The target is hydroxyacylglutathione hydrolase from Hyphomonas neptunium.

Target sequence: MSVLIEIHQFPCLNDNYGYLVHEPGSGRTIAIDTPDAAVYLAEAEKMSWTISEIWNTHWHPDHAGGNLKIKEATGCKIIGPAGEADKIPGIDRRVKGGDTVELGGATATVIDVPGHTLGHIAFHFPDQEAAFVGDAVFALGCGRVFEGTMEMMWESLKRIKKLPKKTQLYCAHEYTASNAKFAVTIEPENKALKEYVAWIEKRRAEDKPTVPALLERELETNPFLRADLPEMQLAMGHAGNAAATFGEIRGRKDRF

Starting nanobody, numbered sequentially along the chain: QVQLQESGGGLVQPGGSLRLSCAASGRISSIKEASWFRQAPGKEREFVAVAFLEVDFTFYADSVQGRFTVSRDDAKNTVYLQMNSLKPEDTAVYYCAIIVTIRGLGAFEYWGQGTQVTVSA

Here is the predicted structure of the unmutated complex.
């Protein structure tokens, strides 16, 4: 029994994806992050949707920088992470892991996923099999650890890994082709990864998105989600220690 | 495709200043993000500063706020870190990192090789 939502994914800035999510039964529309206010307002007009709320994943300006202009134009309310609420422009409601938020008849659960920023959150629509993960995880990648620690980020990725395997991950950037170049250096013999890379190369040659990413496929291919595998731990020199294995993989990516 | 050339490190007395440069060359459509990290011996690499160039916003770690300033020269694809009021605790290898957009290929992350900054009495 699931309420339908319509997810409108569109390019923003050089490599961001913007998201407008509409629930037709109620007629309500939300923006998930706001990289470019003018683009969001134009895309909402194109769809004949009115933005009633903004839901922010984290504070970085390419995610929350359009908040105030959209609020001025629409009167929308802004929901954002309690753990970094002071950095969310125009915030009206603070949420944390375990809270729920509603888009009309559809309900999202908030998940704390700190590491990239200390208050970073994700929005999971379990009935619609969608999760909006911002910069916590990308197809074949994960966010850089800016404010948090490697252990904190690994705990956050474990929370994402526990979602139902058919969840579509809506991440914030089209980084997949560049992430794939690194991923093959970590697991060069991974057949699922080789097949995914071929698909990615074809998509990008046609200028088509690789996002959303299926969690099941990411679990089989994304090296940042595979640090709990014993063979990965051994290969990274951290047998028995998933967090240290993740830190080694992230560190190699940073040096790549 | 893209190469980073870091420069400007060296030895300086406490209270002194240094200016680090990170020059990007090669096939670049745009630099979307530039950041500085540092690593002292025996410690984990730590965040220093980031400039979100597409939205003209800069953020600093608490330990350097008010002392360090990021600036840029877009014509030269160069980002600078001005380090003032230097302390012995600032001694580290400093790394720049950039995220560039290459048209038709997407976004790529590049890291410099690092430059030593030493602050000693």
């Amino acid at each position: 029994m699931s309420v339908l939502i319509e997810i409108h994914q569109f390019p923003c800035l050089n490599d961001n994806y913007g998201y407008l999510v509409h629930e037709p039964g109620s007629g309500r529309t939300i923006a998930i992050d706001t990289p470019d206010a003018a683009v969001y307002l134009a895309e909402a007009e194109k769809m004949s949707w009115t933005i009633s709320e903004i839901w922010n994943t984290h504070w970085h300006p390419d995610h929350a920088g359009g908040n105030l202009k959209i609020k001025e134009a629409t009167g929308c309310k802004i929901i954002g992470p309690a753990g970094e609420a002071d950095k969310i422009p125009g915030i009206d409601r603070r949420v944390k892991g375990g809270d729920t938020v509603e888009l009309g008849g559809a309900t999202a659960t908030v998940i704390d996923v700190p590491g990239h920023t200390l208050g970073h959150i994700a929005f999971h629509f379990p009935d619609q099999e969608a999760a909006f993960v911002g910069d916590a995880v990308f197809a074949l990648g994960c966010g850089r650890v800016f404010e948090g620690t490697m252990e904190m980020m690994w705990e956050s990725l474990k929370r994402i890994k526990k979602l139902p395997k058919k969840t579509q991950l809506y991440c914030a950037h089209e980084y997949t082709a560049s992430n794939a170049k690194f991923a093959v250096t970590i697991e060069p013999e991974n057949k699922a990864l080789k097949e995914y890379v071929a698909w990615i190369e074809k998509r990008r040659a046609e200028d088509k998105p690789t996002v959303p990413a299926l969690l099941e496929r990411e679990l089989e291919t994304n090296p940042f989600l595979r640090a709990d595998l014993p063979e990965m731990q051994l290969a990274m020199g951290h047998a028995g220690n998933a967090a240290a294995t993740f830190g080694e993989i992230r560190g190699r990516k940073d040096r790549f | 495709q893209v190469q980073l050339q870091e420069s400007g490190g060296g030895l300086v007395q406490p209270g002194g200043s240094l200016r680090l440069s990170c020059a990007a060359s090669g096939r670049i459509s745009s630099i979307k993000e530039a950041s500085w990290f540092r690593q002292a011996p025996g410690k984990e690499r730590e965040f220093v500063a980031v400039a979100f160039l597409e939205v003209d916003f800069t953020f600093y770690a608490d330990s350097v706020q008010g002392r360090f300033t990021v600036s840029r020269d877009d014509a030269k694809n160069t980002v600078y870190l001005q380090m003032n009021s230097l302390k012995p605790e600032d001694t580290a290898v400093y790394y720049c990192a950039i995220i560039v957009t290459i048209r038709g290929l997407g976004a790529f992350e590049y890291w410099g090789q690092g430059t030593q900054v030493t602050v000693s009495a």

Every structure and binding outcome described here is a computed prediction, not a measurement.

## Mutant 1: position 105

The swap p.Leu105Phe changes CDR3 of the starting nanobody, which has no reliable pose from which to read the leucine's contacts. The variant should bind the target far more tightly than the start, and it becomes the current lead.

Phe105 lies against the target's Pro11, Asn14, Asp15, Asn16, Tyr17 and Glu174, and its backbone hydrogen-bonds to target Arg204. A broad, rigid ring probably fills this site better than a branched leucine and so anchors the loop.

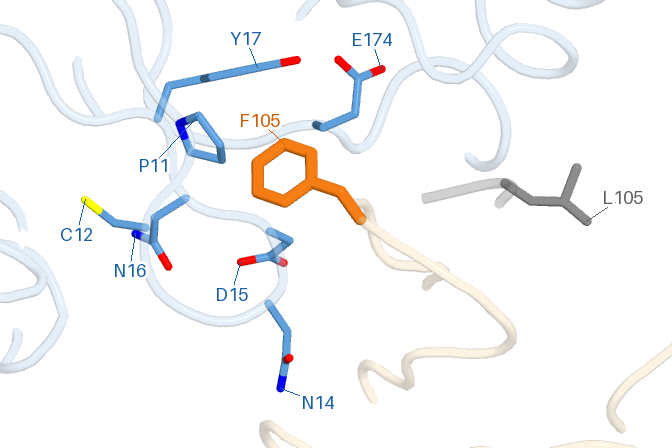
The swap p.Leu105Phe near target Pro11, Asn14, Tyr17 and Glu174, with the old binder laid onto the new pose (old side chain gray, new orange, target residues blue). Dashes in these pictures mark polar contacts in a single prediction; the text follows the consensus of the predictions, so the two can differ.

## Mutant 2: position 97

In p.Ala97Glu, an acid replaces a CDR3 alanine that only grazes target Arg144. Placed alone in the current lead, the swap seems highly unfavorable to predicted binding.

No dependable pose emerges, although glutamate could pair with arginine. Complementary charges are evidently not enough in this setting.

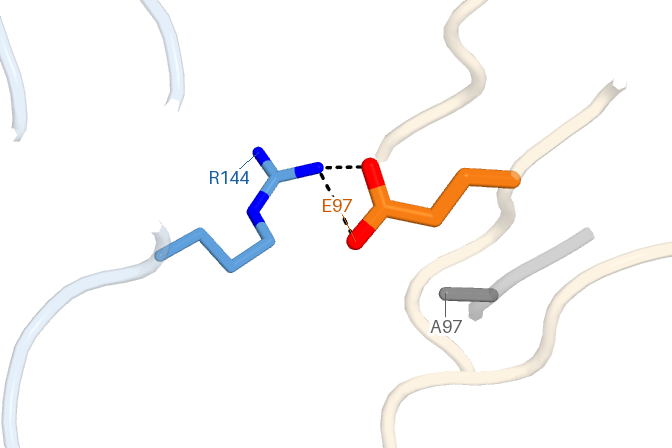
The swap p.Ala97Glu beside target Arg144.

## Mutant 3: position 52

The swap p.Phe52Gln removes a CDR2 ring that rests on target His60 and Pro61. The predicted interface is likely far worse than the current lead's.

The nanobody cannot be placed with confidence. This version of the binder may depend on the ring's packing, which a flexible polar amide does not reproduce.

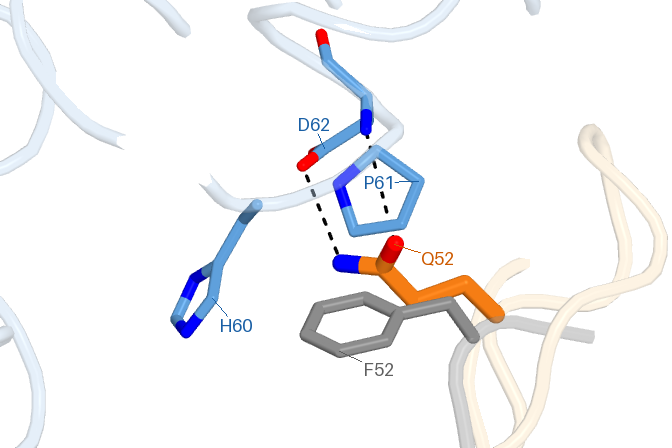
The swap p.Phe52Gln near target His60, Pro61 and Asp62.

## Mutant 4: position 54

Next, p.Glu54Asp shortens a CDR2 acid. Glu54 packs against target Asn14 and hydrogen-bonds to both its side chain and backbone, despite the like charge of target Asp15 nearby. The variant should bind far less tightly than the current lead.

Its pose is uncertain. Aspartate keeps the charge but is one methylene shorter, so it may fail to reach Asn14.

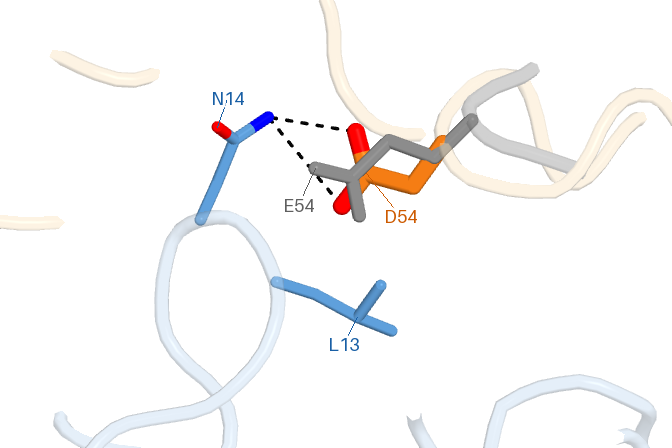
The swap p.Glu54Asp near target Leu13 and Asn14.

## Mutant 5: position 54 again

The swap p.Glu54Ile replaces the same hydrogen-bonding partner of target Asn14 with a hydrocarbon. In the current lead, it appears strongly unfavorable to modelled binding.

Again there is no trustworthy pose. Isoleucine removes any repulsion from target Asp15, but its side chain cannot hydrogen-bond. Together, the two swaps suggest that both reach and a polar tip matter here.

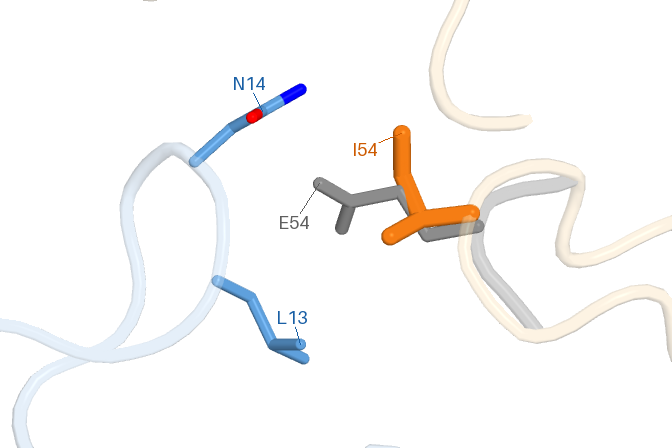
The swap p.Glu54Ile near target Leu13 and Asn14.

## Mutant 6: positions 54, 101 and 110

This mutant is p.Glu54Asn + p.Thr101Lys + p.Tyr110Trp. Glu54 hydrogen-bonds to target Asn14, while in CDR3 Thr101 leans on that same asparagine and Tyr110 brushes target Lys181. The predicted interface is likely worse than the current lead's.

Asn54 hardly reaches Asn14, Lys101 still packs against it, and Trp110 has no lasting contact. The binder's Phe108 gains packing on Lys181. The lost hydrogen bonds fit the earlier results at 54, though any of the three swaps could contribute.

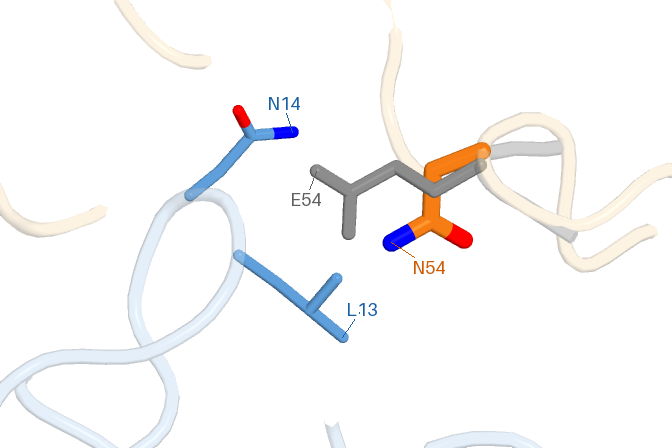
The swap p.Glu54Asn near target Leu13 and Asn14.

## Mutant 7: positions 33, 101 and 105

Here p.Glu33Asp + p.Thr101Arg + p.Phe105Gly alters a CDR1 salt bridge to target Arg144, a contact with target Asn14, and the ring lying between target Tyr17 and Glu174. The variant should bind much less tightly than the current lead.

No convincing pose remains. Glycine has nothing with which to fill the ring's site, making it a natural suspect, but the shorter acid and bulky arginine are not tested separately.

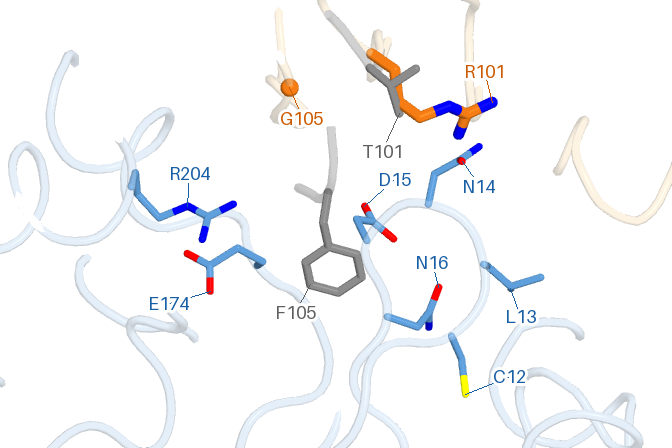
The swaps p.Phe105Gly and p.Thr101Arg near target Asn14, Asp15, Glu174 and Arg204, with the mutant laid onto the earlier design's pose.

## Mutant 8: position 55

The swap p.Val55Gly removes a CDR2 side chain that sits on target Pro61. It seems very unfavorable to predicted binding in the current lead.

The complex has no well-defined arrangement. Glycine probably both forfeits nonpolar contact with the proline ring and loosens the loop carrying Glu54.

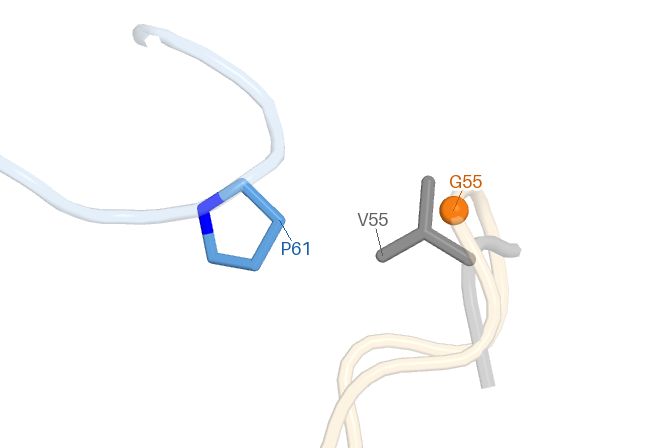
The swap p.Val55Gly beside target Pro61.

## Mutant 9: positions 56, 103 and 105

In p.Asp56Gly + p.Arg103Pro + p.Phe105Leu, the first two residues, in CDR2 and CDR3, have no stable target contact, whereas Phe105 is nestled among target Asn14, Tyr17 and their neighbors. The predicted interface is likely far worse than the current lead's.

None of the new residues holds a contact. Elsewhere, the binder's Arg45 leaves target Asp254, its Phe59 moves from target Glu147 to Lys87, and its Ala107 and Phe108 engage target Ser178 and Lys181. Leucine's detachment agrees with mutant 1, although the glycine and proline may also reshape the loops.

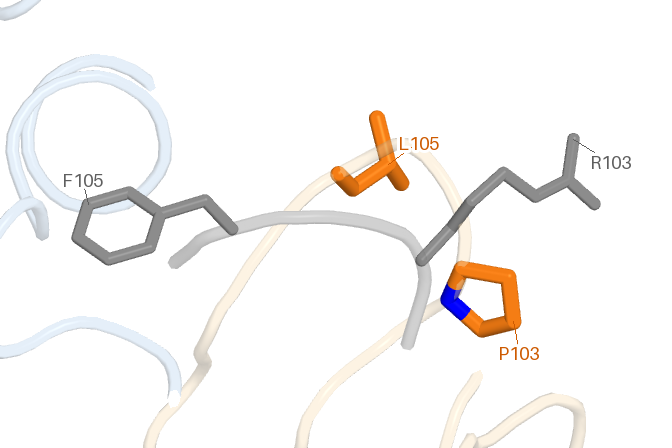
The swaps p.Phe105Leu and p.Arg103Pro, with the old binder laid onto the new pose and no target residue close enough to draw.

## Mutant 10: position 107

The swap p.Ala107Pro changes a CDR3 residue that touches target Asp15 and Tyr175 and shares a backbone hydrogen bond with target Glu174. The variant should bind far less tightly than the current lead.

Its placement is unreliable. Proline lacks an amide hydrogen and restricts the backbone, and either feature could disrupt the pairing with Glu174.

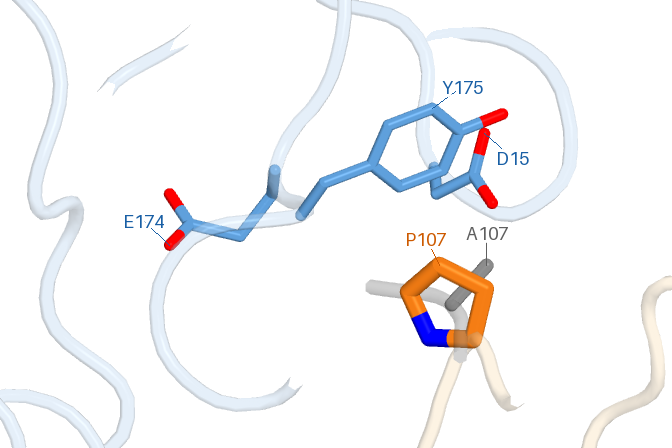
The swap p.Ala107Pro near target Asp15, Glu174 and Tyr175.

## Mutant 11: positions 33, 99 and 105

The combination p.Glu33Trp + p.Ile99Glu + p.Phe105Met replaces the salt bridge to target Arg144, a CDR3 isoleucine packed on target Arg144 and Tyr175, and the ring beside target Tyr17. In the current lead, the set seems highly unfavorable to predicted binding.

The nanobody adopts a different pose. Trp33 meets target Lys181, Val184, Val197 and Glu201, Glu99 forms a salt bridge with Lys181, and Met105 touches only target Asp15. These contacts apparently cannot compensate for disturbing three original attachment points together.

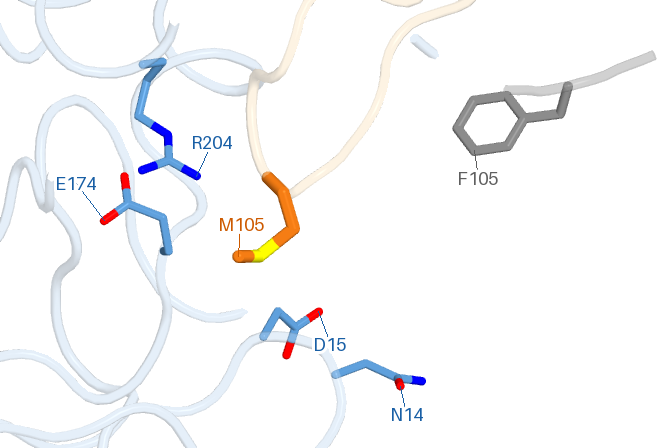
The swap p.Phe105Met near target Asn14, Asp15, Glu174 and Arg204, with the old binder laid onto the new pose.

## Mutant 12: positions 52, 97 and 107

This mutant is p.Phe52Gln + p.Ala97Glu + p.Ala107Gly. Phe52 rests on target His60 and Pro61, Ala97 grazes target Arg144, and Ala107 contacts target Asp15, Glu174 and Tyr175. The predicted interface is likely far better than the current lead's, and all three swaps carry forward.

Gln52 hydrogen-bonds to the side chain and backbone of target Asp62, and Glu97 forms a salt bridge with Arg144. Gly107 keeps the backbone bond to Glu174 while shedding alanine's packing. The binder's Ser30, Glu54 and Phe59 gain contacts with target Asn14, Leu13 and His60 respectively, while its Val50 and Phe59 leave target Phe146 and Glu147.

Two of these swaps were each predicted to be very harmful alone. Perhaps glycine lets the binder settle so that both polar side chains reach their partners.

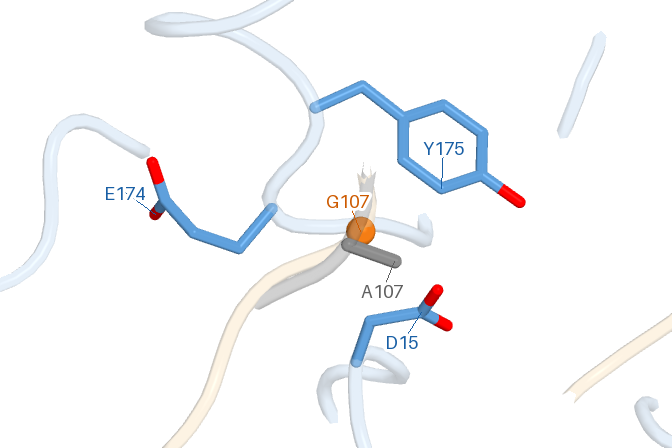
The swap p.Ala107Gly near target Asp15, Glu174 and Tyr175.

## Mutant 13: position 97

The swap p.Glu97Trp replaces the acid now paired with target Arg144. The variant should bind much less tightly than the current lead.

Trp97 still packs against the arginine but cannot form a salt bridge. Its bulk probably disturbs the framework too: the binder's Phe37 shifts from target Phe146 to Arg144, and its Arg45 stops packing on target Asp254.

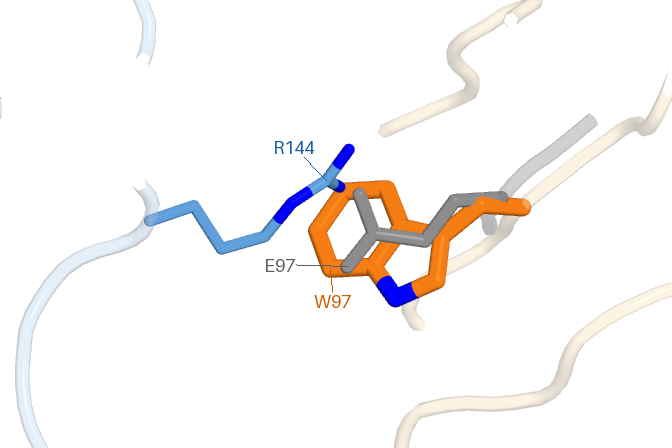
The swap p.Glu97Trp beside target Arg144.

## Mutant 14: positions 30, 35 and 105

In p.Ser30Thr + p.Ser35His + p.Phe105Leu, the two CDR1 serines hydrogen-bond to target Asn14 and Arg144 respectively, and Phe105 occupies its site by target Tyr17. Together the swaps appear strongly unfavorable to modelled binding in the current lead.

No credible pose results. Leucine at 105 again accompanies a poor prediction, but histidine might also crowd Arg144, and the effects cannot be separated.

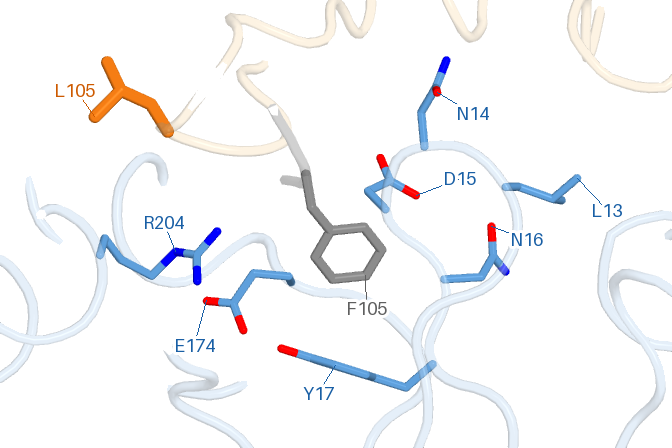
The swap p.Phe105Leu near target Asn14, Tyr17, Glu174 and Arg204, with the mutant laid onto the earlier design's pose.

## Mutant 15: position 107

The swap p.Gly107Ala restores a methyl group where the binder's backbone pairs with target Glu174. The predicted interface is likely far worse than the current lead's.

The pose becomes uncertain, showing that Gln52 and Glu97 together depend on Gly107. Alanine was tolerated in the earlier lead, so the newer arrangement presumably needs glycine's small size or backbone freedom.

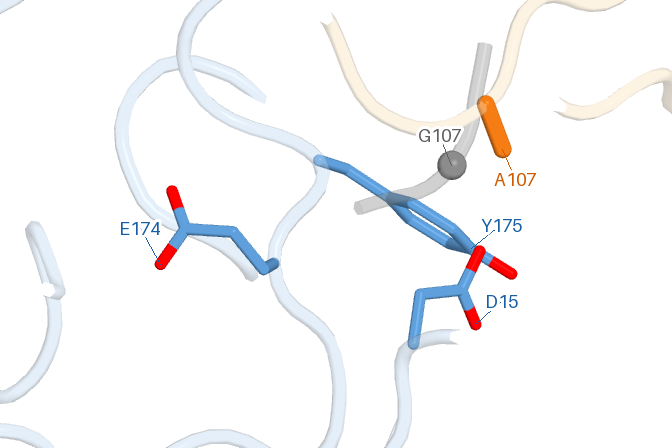
The swap p.Gly107Ala near target Asp15, Glu174 and Tyr175.

## Mutant 16: position 32

The swap p.Lys32Leu replaces a CDR1 lysine that packs on target Asp15 and forms salt bridges with both it and target Asp62. The variant should bind more tightly than the current lead, and takes its place.

Leu32 packs against target Asn14 and Asp15, while the binder's Ser30 and Thr101 lose their hydrogen bond and packing with Asn14. The contacts alone do not explain the gain. Possibly, stripping water from the lysine costs more than its salt bridges return.

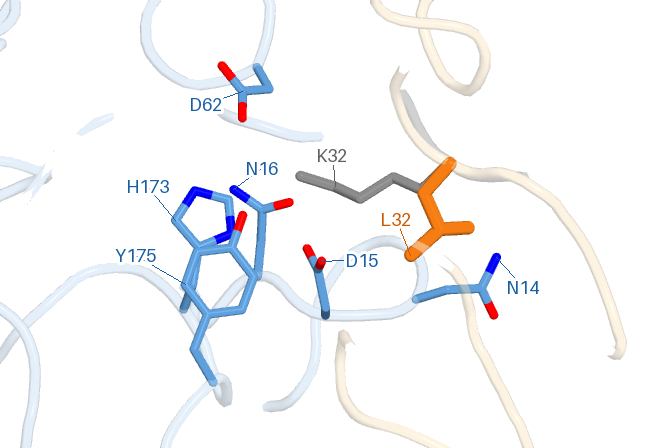
The swap p.Lys32Leu near target Asn14, Asp15, Asp62 and Tyr175.

## Mutant 17: positions 57, 101 and 106

The swaps are p.Phe57Ile + p.Thr101His + p.Gly106Asn. Phe57 in CDR2 covers target Trp59 and Pro61, Thr101 skims target Asn14, and Gly106 shares a backbone hydrogen bond with that asparagine. In the current lead, the set seems unfavorable to predicted binding.

His101 packs on Asn14 and Asn106 keeps the backbone bond, but Ile57 touches only Pro61. The binder's Phe59 gains contact with that proline as its Val55 loses it. Reduced coverage of target Trp59 is a plausible cause, though no swap is isolated.

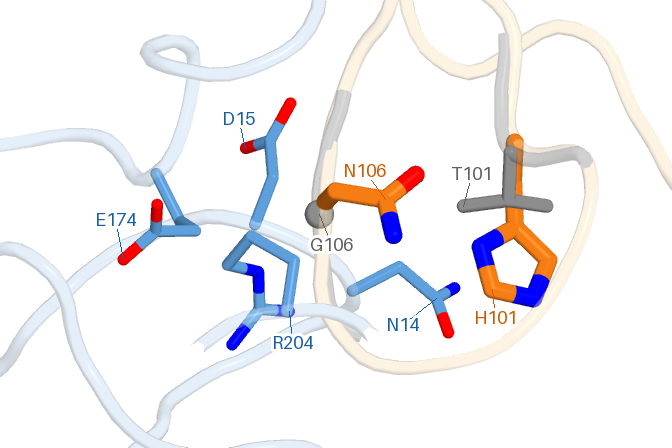
The swaps p.Gly106Asn and p.Thr101His near target Asn14, Asp15, Glu174 and Arg204.

## What this target wants from a binder

The best design is mutant 16, which carries p.Lys32Leu + p.Phe52Gln + p.Ala97Glu + p.Leu105Phe + p.Ala107Gly. It has a confidently modelled interface and is predicted to bind far better than the start.

Final sequence: QVQLQESGGGLVQPGGSLRLSCAASGRISSILEASWFRQAPGKEREFVAVAQLEVDFTFYADSVQGRFTVSRDDAKNTVYLQMNSLKPEDTAVYYCEIIVTIRGFGGFEYWGQGTQVTVSA

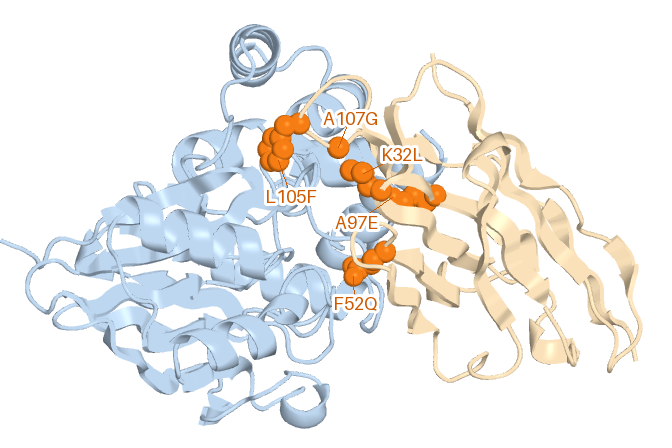
The whole final complex, with the target pale blue, the binder pale orange and side chains that differ from the start as orange spheres.

The predictions favor a CDR3 anchored by an aromatic ring at 105, followed by glycines whose backbones pair with target Asn14 and Glu174. Around target Arg144, they favor the binder's acidic Glu33 and Glu97 and its small, polar Ser35. Target Asp62 suits an amide at binder position 52, but Gln52 and Glu97 help only when combined with Gly107.

Target Asn14 suits a long hydrogen-bonding side chain at binder position 54, with leucine preferred to lysine at 32. The target's Trp59, His60 and Pro61 take nonpolar cover from the binder's Val55, Phe57 and Phe59. Untested by any swap, the binder's Phe37 and Phe47 pack on target Phe146, and its Glu109 forms salt bridges with target Arg250 and Lys253.

The predictions argue against losing the ring at 105, shortening Glu54 or making it nonpolar, stripping Val55, placing tryptophan at 97, and putting proline or, in the final arrangement, even alanine at 107.